The target is a PIN domain-containing protein from Micrococcales.

Target sequence: MHCIANCKLPSEVAVDTSFVIAALNQGEPHHQEAADFMTRLVDGQSLLIHNRLMEIEFVEVAFKLAVKERHGSKGWPAKRSDGRVRRRAGRLTSDMLSSWKEIKSTTPNLQIELAEVADEVPGIMRKWGLASYDAVHAASAIYGAGGSLVTFDAGFGSVPEKDLQVYIERSRVRSCRIRRGGRLNGP

Starting binder sequence: MNPKFLAKLAAKGKVILTLNGVEVPIESIKAKEDAPLEEVIFVYEGKEYTLDELIALAEELAQ

Every structure and binding effect described here is a computed prediction, not a measurement.

In the first trial, T18->S is expected to improve binding. Position 18 sits in the binder's first strand and forms a backbone hydrogen bond with the target's N109. Serine keeps that bond and also rests against N109. Nearby, binder N20 gains contact with target T107, while binder G21 loses its backbone bond to S105. Dropping threonine's methyl group may let the strands settle together differently. This variant becomes the parent sequence, the design on which further substitutions are made.

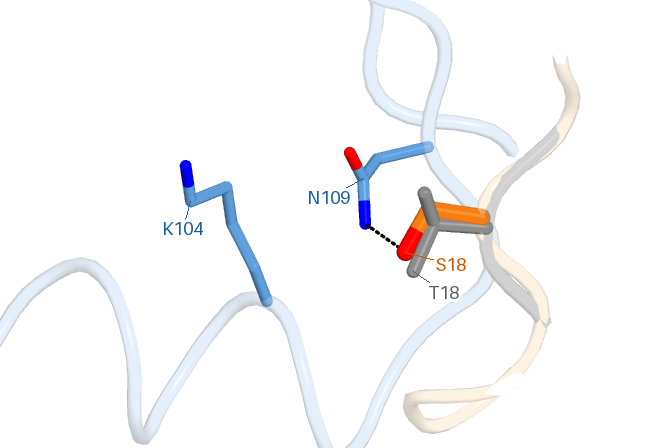
T18->S beside target K104 and N109, with the old side chain in gray, the new one in orange and target residues in blue. Here and below, any dashes link polar atoms that lie close in one sampled model; the text counts only contacts that most of the models share.

The K12->R + S18->R change hurts predicted binding badly. Lysine 12, in the binder's first helix, forms a salt bridge with target E116, whereas arginine only grazes it despite having the same charge. R18 keeps the contacts with N109, but binder F5 loses target V117 and binder N20 loses T107. The broken salt bridge is a plausible cause, though either arginine could be responsible.

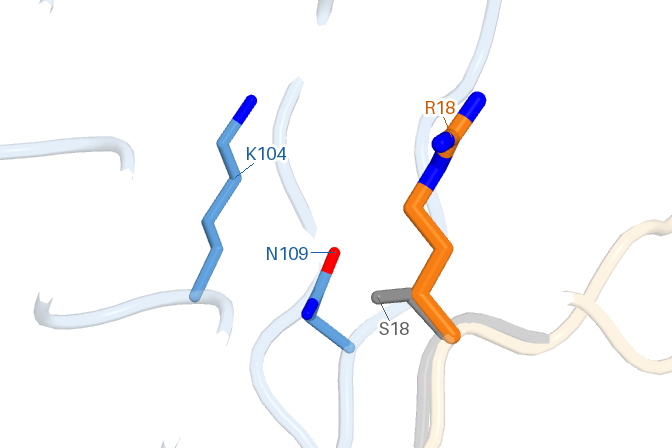
S18->R with target K104 and N109.

On this prediction, L19->A would make binding much weaker. Leucine 19, in the binder's first strand, lies against target P108, and with alanine there the complex has no reliable modelled arrangement. A proline ring offers a nonpolar surface, which a lone methyl group is probably too short to cover.

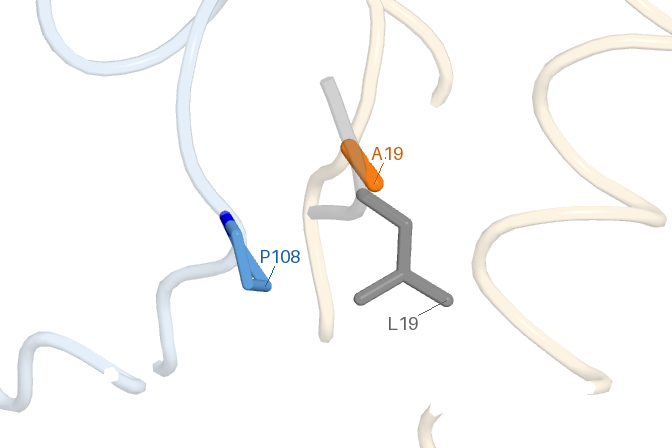
L19->A with target P108.

F5->L is expected to weaken binding sharply. From the binder's first helix, phenylalanine lies against the target's E116, V117 and Y143. The leucine variant cannot be placed on the target with confidence. Since leucine is also hydrophobic, the site seems to need something more, probably the reach and flat face of an aromatic ring.

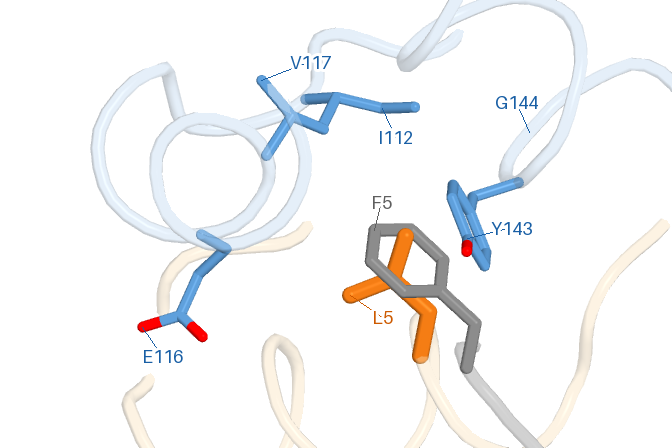
F5->L among target I112, E116, V117, Y143 and G144.

The L37->M change hurts binding considerably in the prediction. This binder loop leucine touches target S11, E12 and L47, and methionine keeps E12 and L47 but loses S11. A slim, flexible chain may fill the spot less well, although that small difference in contacts hardly explains so large a drop.

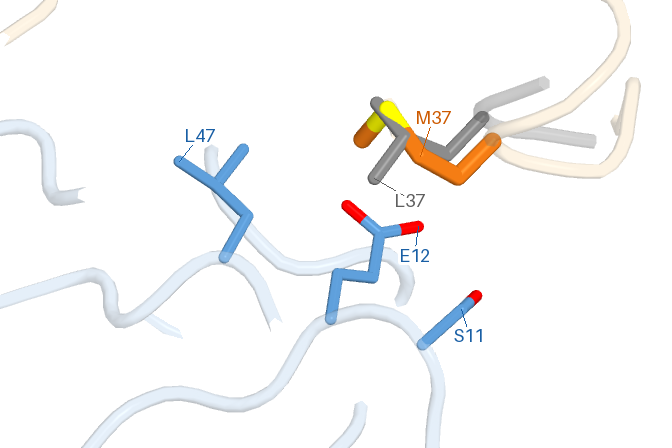
L37->M with target S11, E12 and L47.

On this prediction, L9->E + E38->D would make binding far weaker. In the parent sequence, L9 of the first helix rests on target E116, and loop residue E38 just brushes target S11. The variant has no dependable bound structure. Placing a carboxylate beside E116 looks like the greater liability, but the shortened acid at position 38 may also contribute.

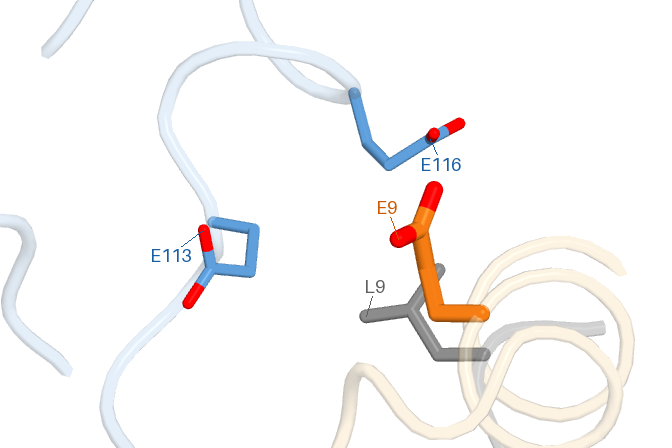
L9->E near target E113 and E116.

F5->Y + L51->Y is expected to improve binding. Tyrosine 5 keeps an aromatic ring against target Y143 and trades the packing with E116 and V117 for a hydrogen bond to the E116 backbone. In the binder's second helix, L51 makes only glancing contact with target L47, whereas tyrosine lies against L47 and P108 and hydrogen-bonds to the backbone of Q45 and L47. Binder K14 also gains a salt bridge with target E113, and binder G21 recovers its bond to S105.

Tyrosine plausibly suits both sites because its ring covers nonpolar surface while its hydroxyl reaches exposed backbone. The credit cannot be divided between the substitutions, and both join S18 in the new parent sequence.

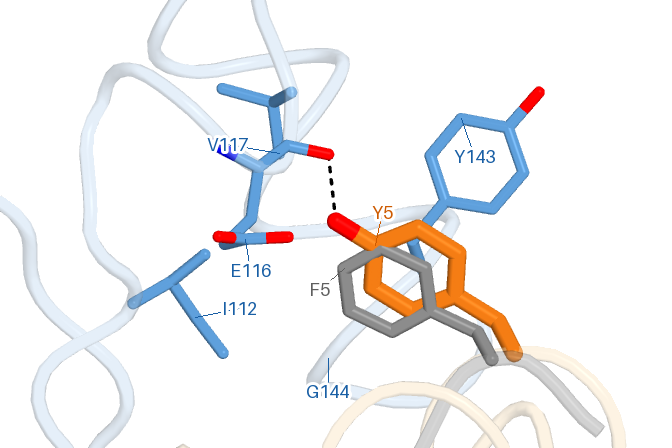
F5->Y among target I112, E116, V117, Y143 and G144.

The L17->A + L37->K change hurts modelled binding severely. Leucine 17, in the binder's first strand, contacts target L47 and L110, and binder L37 also touches L47, along with S11 and E12. No trustworthy complex emerges for the variant. One substitution strips away hydrophobic bulk and the other brings a charge to the same patch, so either could account for the loss.

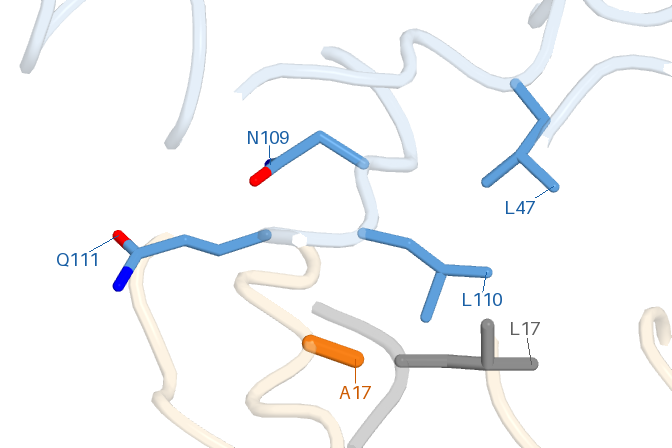
L17->A with target L47, N109, L110 and Q111.

On this prediction, L9->F + Y51->L would make binding much weaker. Phenylalanine 9 rests on target E116 as leucine does, but the salt bridges from binder K12 to E116 and binder K14 to E113 disappear. Leucine 51 gives up tyrosine's backbone hydrogen bonds and its contact with target P108, and scarcely reaches L47. That fits a useful role for Y51, though the bulkier residue at 9 may also be disturbing the neighboring lysines.

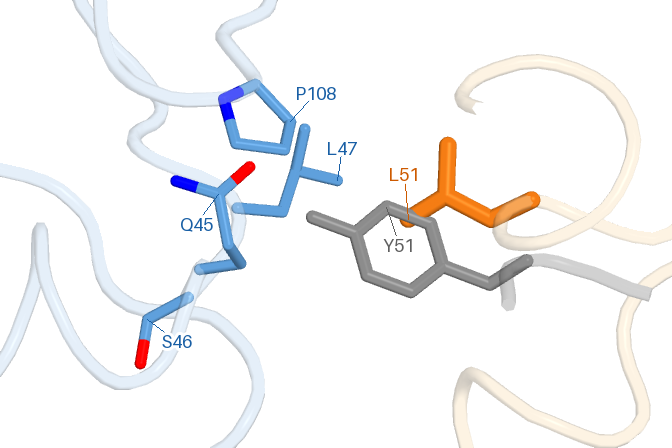
Y51->L with target Q45, S46, L47 and P108.

G21->A + L37->I is expected to weaken binding greatly. Glycine 21, in the loop after the binder's first strand, bonds backbone to backbone with target S105, while alanine merely touches it. Isoleucine 37 keeps target S11 and L47 but loses E12, and binder N20 loses its hydrogen bond to the T107 backbone. The loop may need glycine's conformational freedom, or isoleucine's branching may fit poorly, and this trial cannot separate the two.

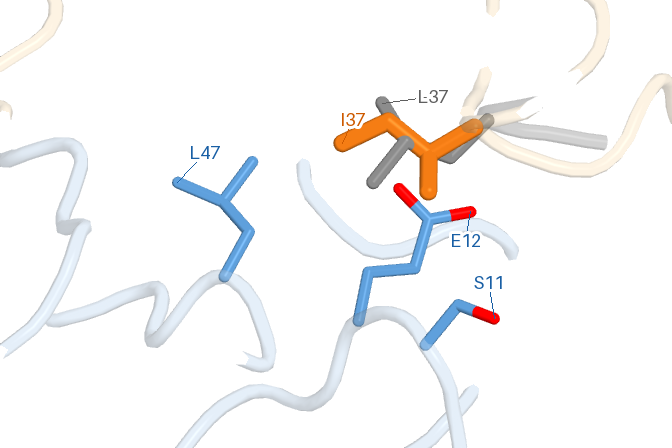
L37->I with target S11, E12 and L47.

The L19->K change hurts predicted binding by a wide margin. Lysine still touches target P108, and adds contact with T107 and a hydrogen bond to the T106 backbone. Elsewhere, however, binder K14 loses its salt bridge with E113, binder L17 comes off L110 and binder N20 loses its bond to T107. A long, charged side chain appears to unsettle the strand, at a cost the new contacts do not repay.

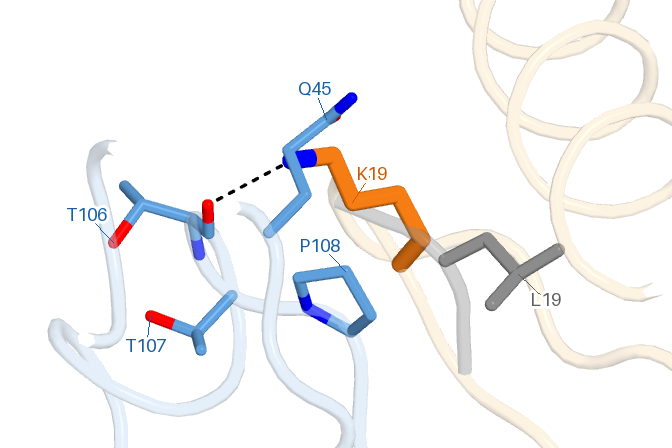
L19->K with target Q45, T106, T107 and P108.

On this prediction, L19->Y would make binding weaker, though less drastically than lysine. Tyrosine keeps leucine's contact with target P108, spreads onto T106 and T107, and hydrogen-bonds to Q45. Again binder L17 loses L110 and binder N20 loses its bond to T107, and this time G21 also lets go of S105. Taken with alanine and lysine, this suggests that position 19 needs a nonpolar side chain big enough to cover the proline but compact enough to leave its neighbors in place.

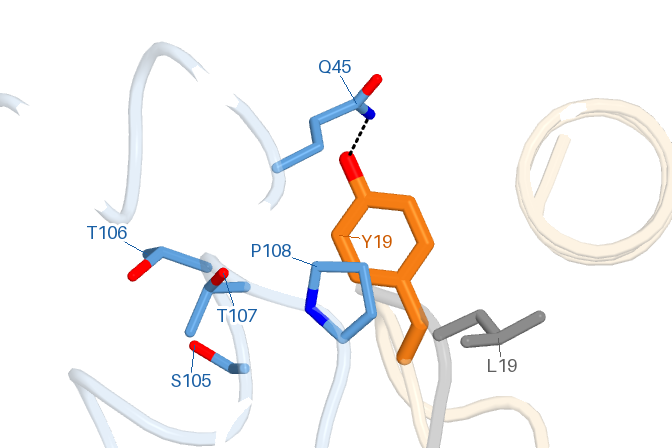
L19->Y with target Q45, S105, T106, T107 and P108.

L37->F is expected to leave binding about as is. Phenylalanine touches target S11, E12 and L47 just as leucine does, although binder Y51 loses P108 and binder N20 loses its bond to T107. Methionine and isoleucine each miss part of this patch, so covering all of it may matter more than the exact side chain. The parent sequence keeps leucine.

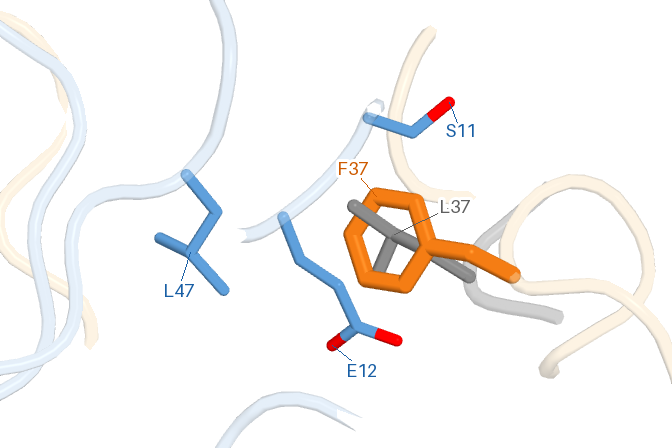
L37->F with target S11, E12 and L47.

The M1->H + E38->L change hurts binding heavily in the prediction. In the parent sequence, the backbone of the binder's N-terminal M1 hydrogen-bonds to target E12, and binder E38 now hydrogen-bonds to target S11. The variant's position on the target is too uncertain to show what becomes of either bond.

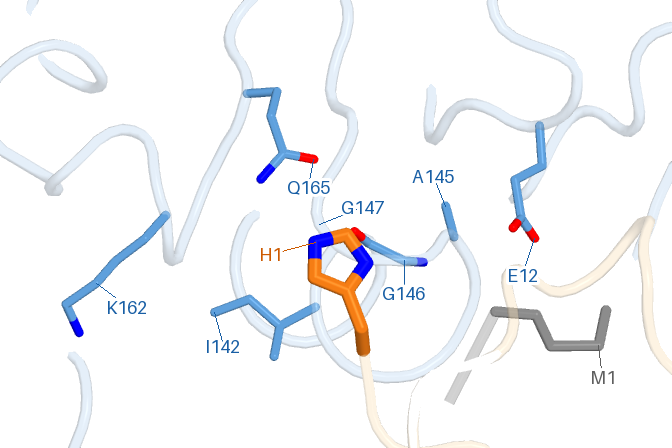
M1->H laid onto the earlier design's pose, with target E12, I142, A145, G146 and G147 among the residues drawn.

On this prediction, E38->L alone would make binding essentially no different. Leucine replaces the hydrogen bond to target S11 with simple packing, so that bond seems dispensable. This points to M1->H, alone or in combination, as the trouble in the previous trial. The contacts do not say why, since histidine could offer the same backbone bond as methionine. E38 stays in the parent sequence.

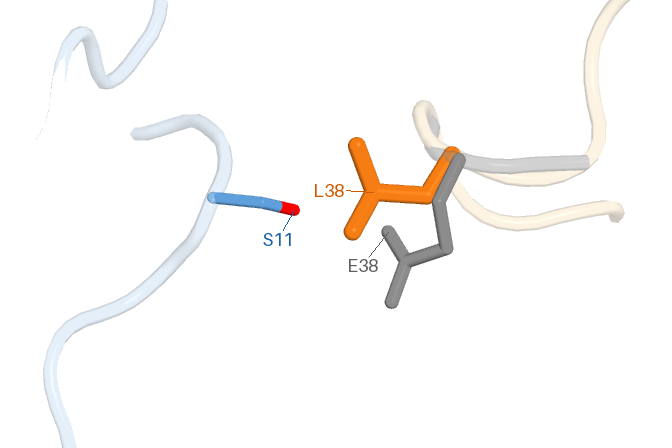
E38->L with target S11.

K12->E + L17->I is expected to weaken binding. At binder position 12, a salt bridge with target E116 gives way to two negative charges close together. Binder K14 switches from E113 to E116, perhaps softening the penalty. Isoleucine 17 loses leucine's packing with target L47 and L110, only skimming L47 and N109. Both charge repulsion and a poorer hydrophobic fit are reasonable explanations.

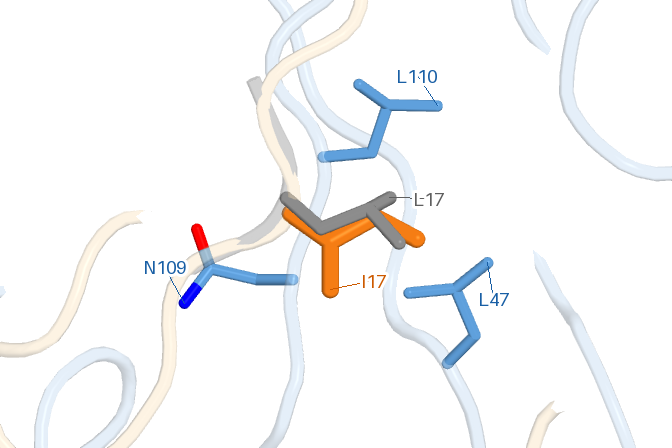
L17->I with target L47, N109 and L110.

The S18->I + Y51->L change hurts predicted binding substantially. Isoleucine 18 keeps the backbone pairing with target N109 and adds further contact with it, but leucine 51 has no lasting hold on the target, losing tyrosine's contacts with Q45, L47 and P108. The binder's links from K14 to E113, N20 to T107 and G21 to S105 suffer too. Both variants that revert Y51 fare much worse in the models, which argues for tyrosine, though each carries a second substitution.

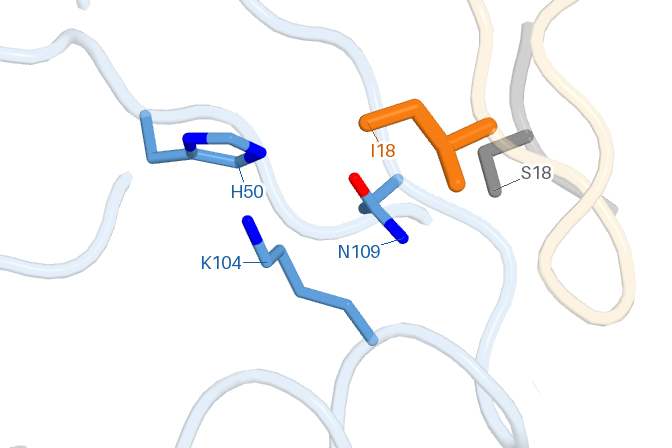
S18->I with target H50, K104 and N109.

The best design overall is the parent sequence carrying F5->Y + T18->S + L51->Y. It is predicted to bind far better than the starting binder, with a confidently modelled interface.

Final binder sequence: MNPKYLAKLAAKGKVILSLNGVEVPIESIKAKEDAPLEEVIFVYEGKEYTYDELIALAEELAQ

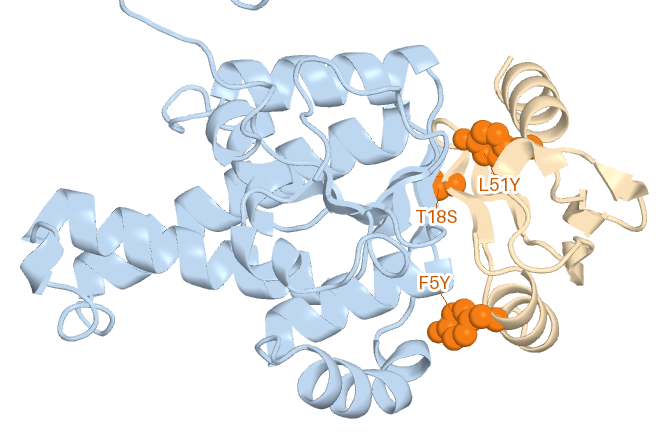
The final complex, with the target in pale blue, the binder in pale orange and the side chains that differ from the start as orange spheres.

For this target, the predictions favor a binder strand that pairs with the backbone at N109, followed by a loop that hydrogen-bonds to T107 and S105. Along that stretch of the binder, they favor serine over threonine at 18 and leucine at 19 to cover target P108. Leucine at 17, against target L47 and L110, and glycine at 21 also look worth keeping, although they are only changed alongside other residues.

Around the strand, the predictions favor an aromatic ring at binder position 5 against target Y143, and tyrosine at 51 over L47 and P108. The best design has tyrosine at both, each hydrogen-bonded to target backbone. Its lysines at 12 and 14 meet the target's acidic E116 and E113, with leucine at 9 beside them. Binder position 37 does best with leucine or phenylalanine spanning S11, E12 and L47, position 38 accepts glutamate or leucine, and methionine is the safer choice at 1.

The predictions disfavor leucine at binder position 5, methionine at 37, and a tiny, charged or bulky residue at 19. On the less direct evidence of paired substitutions, they also disfavor acids facing target E116 and leucine at 51. Extra contacts at one position bring no expected benefit in these trials when the neighboring backbone bonds and hydrophobic packing are lost in exchange.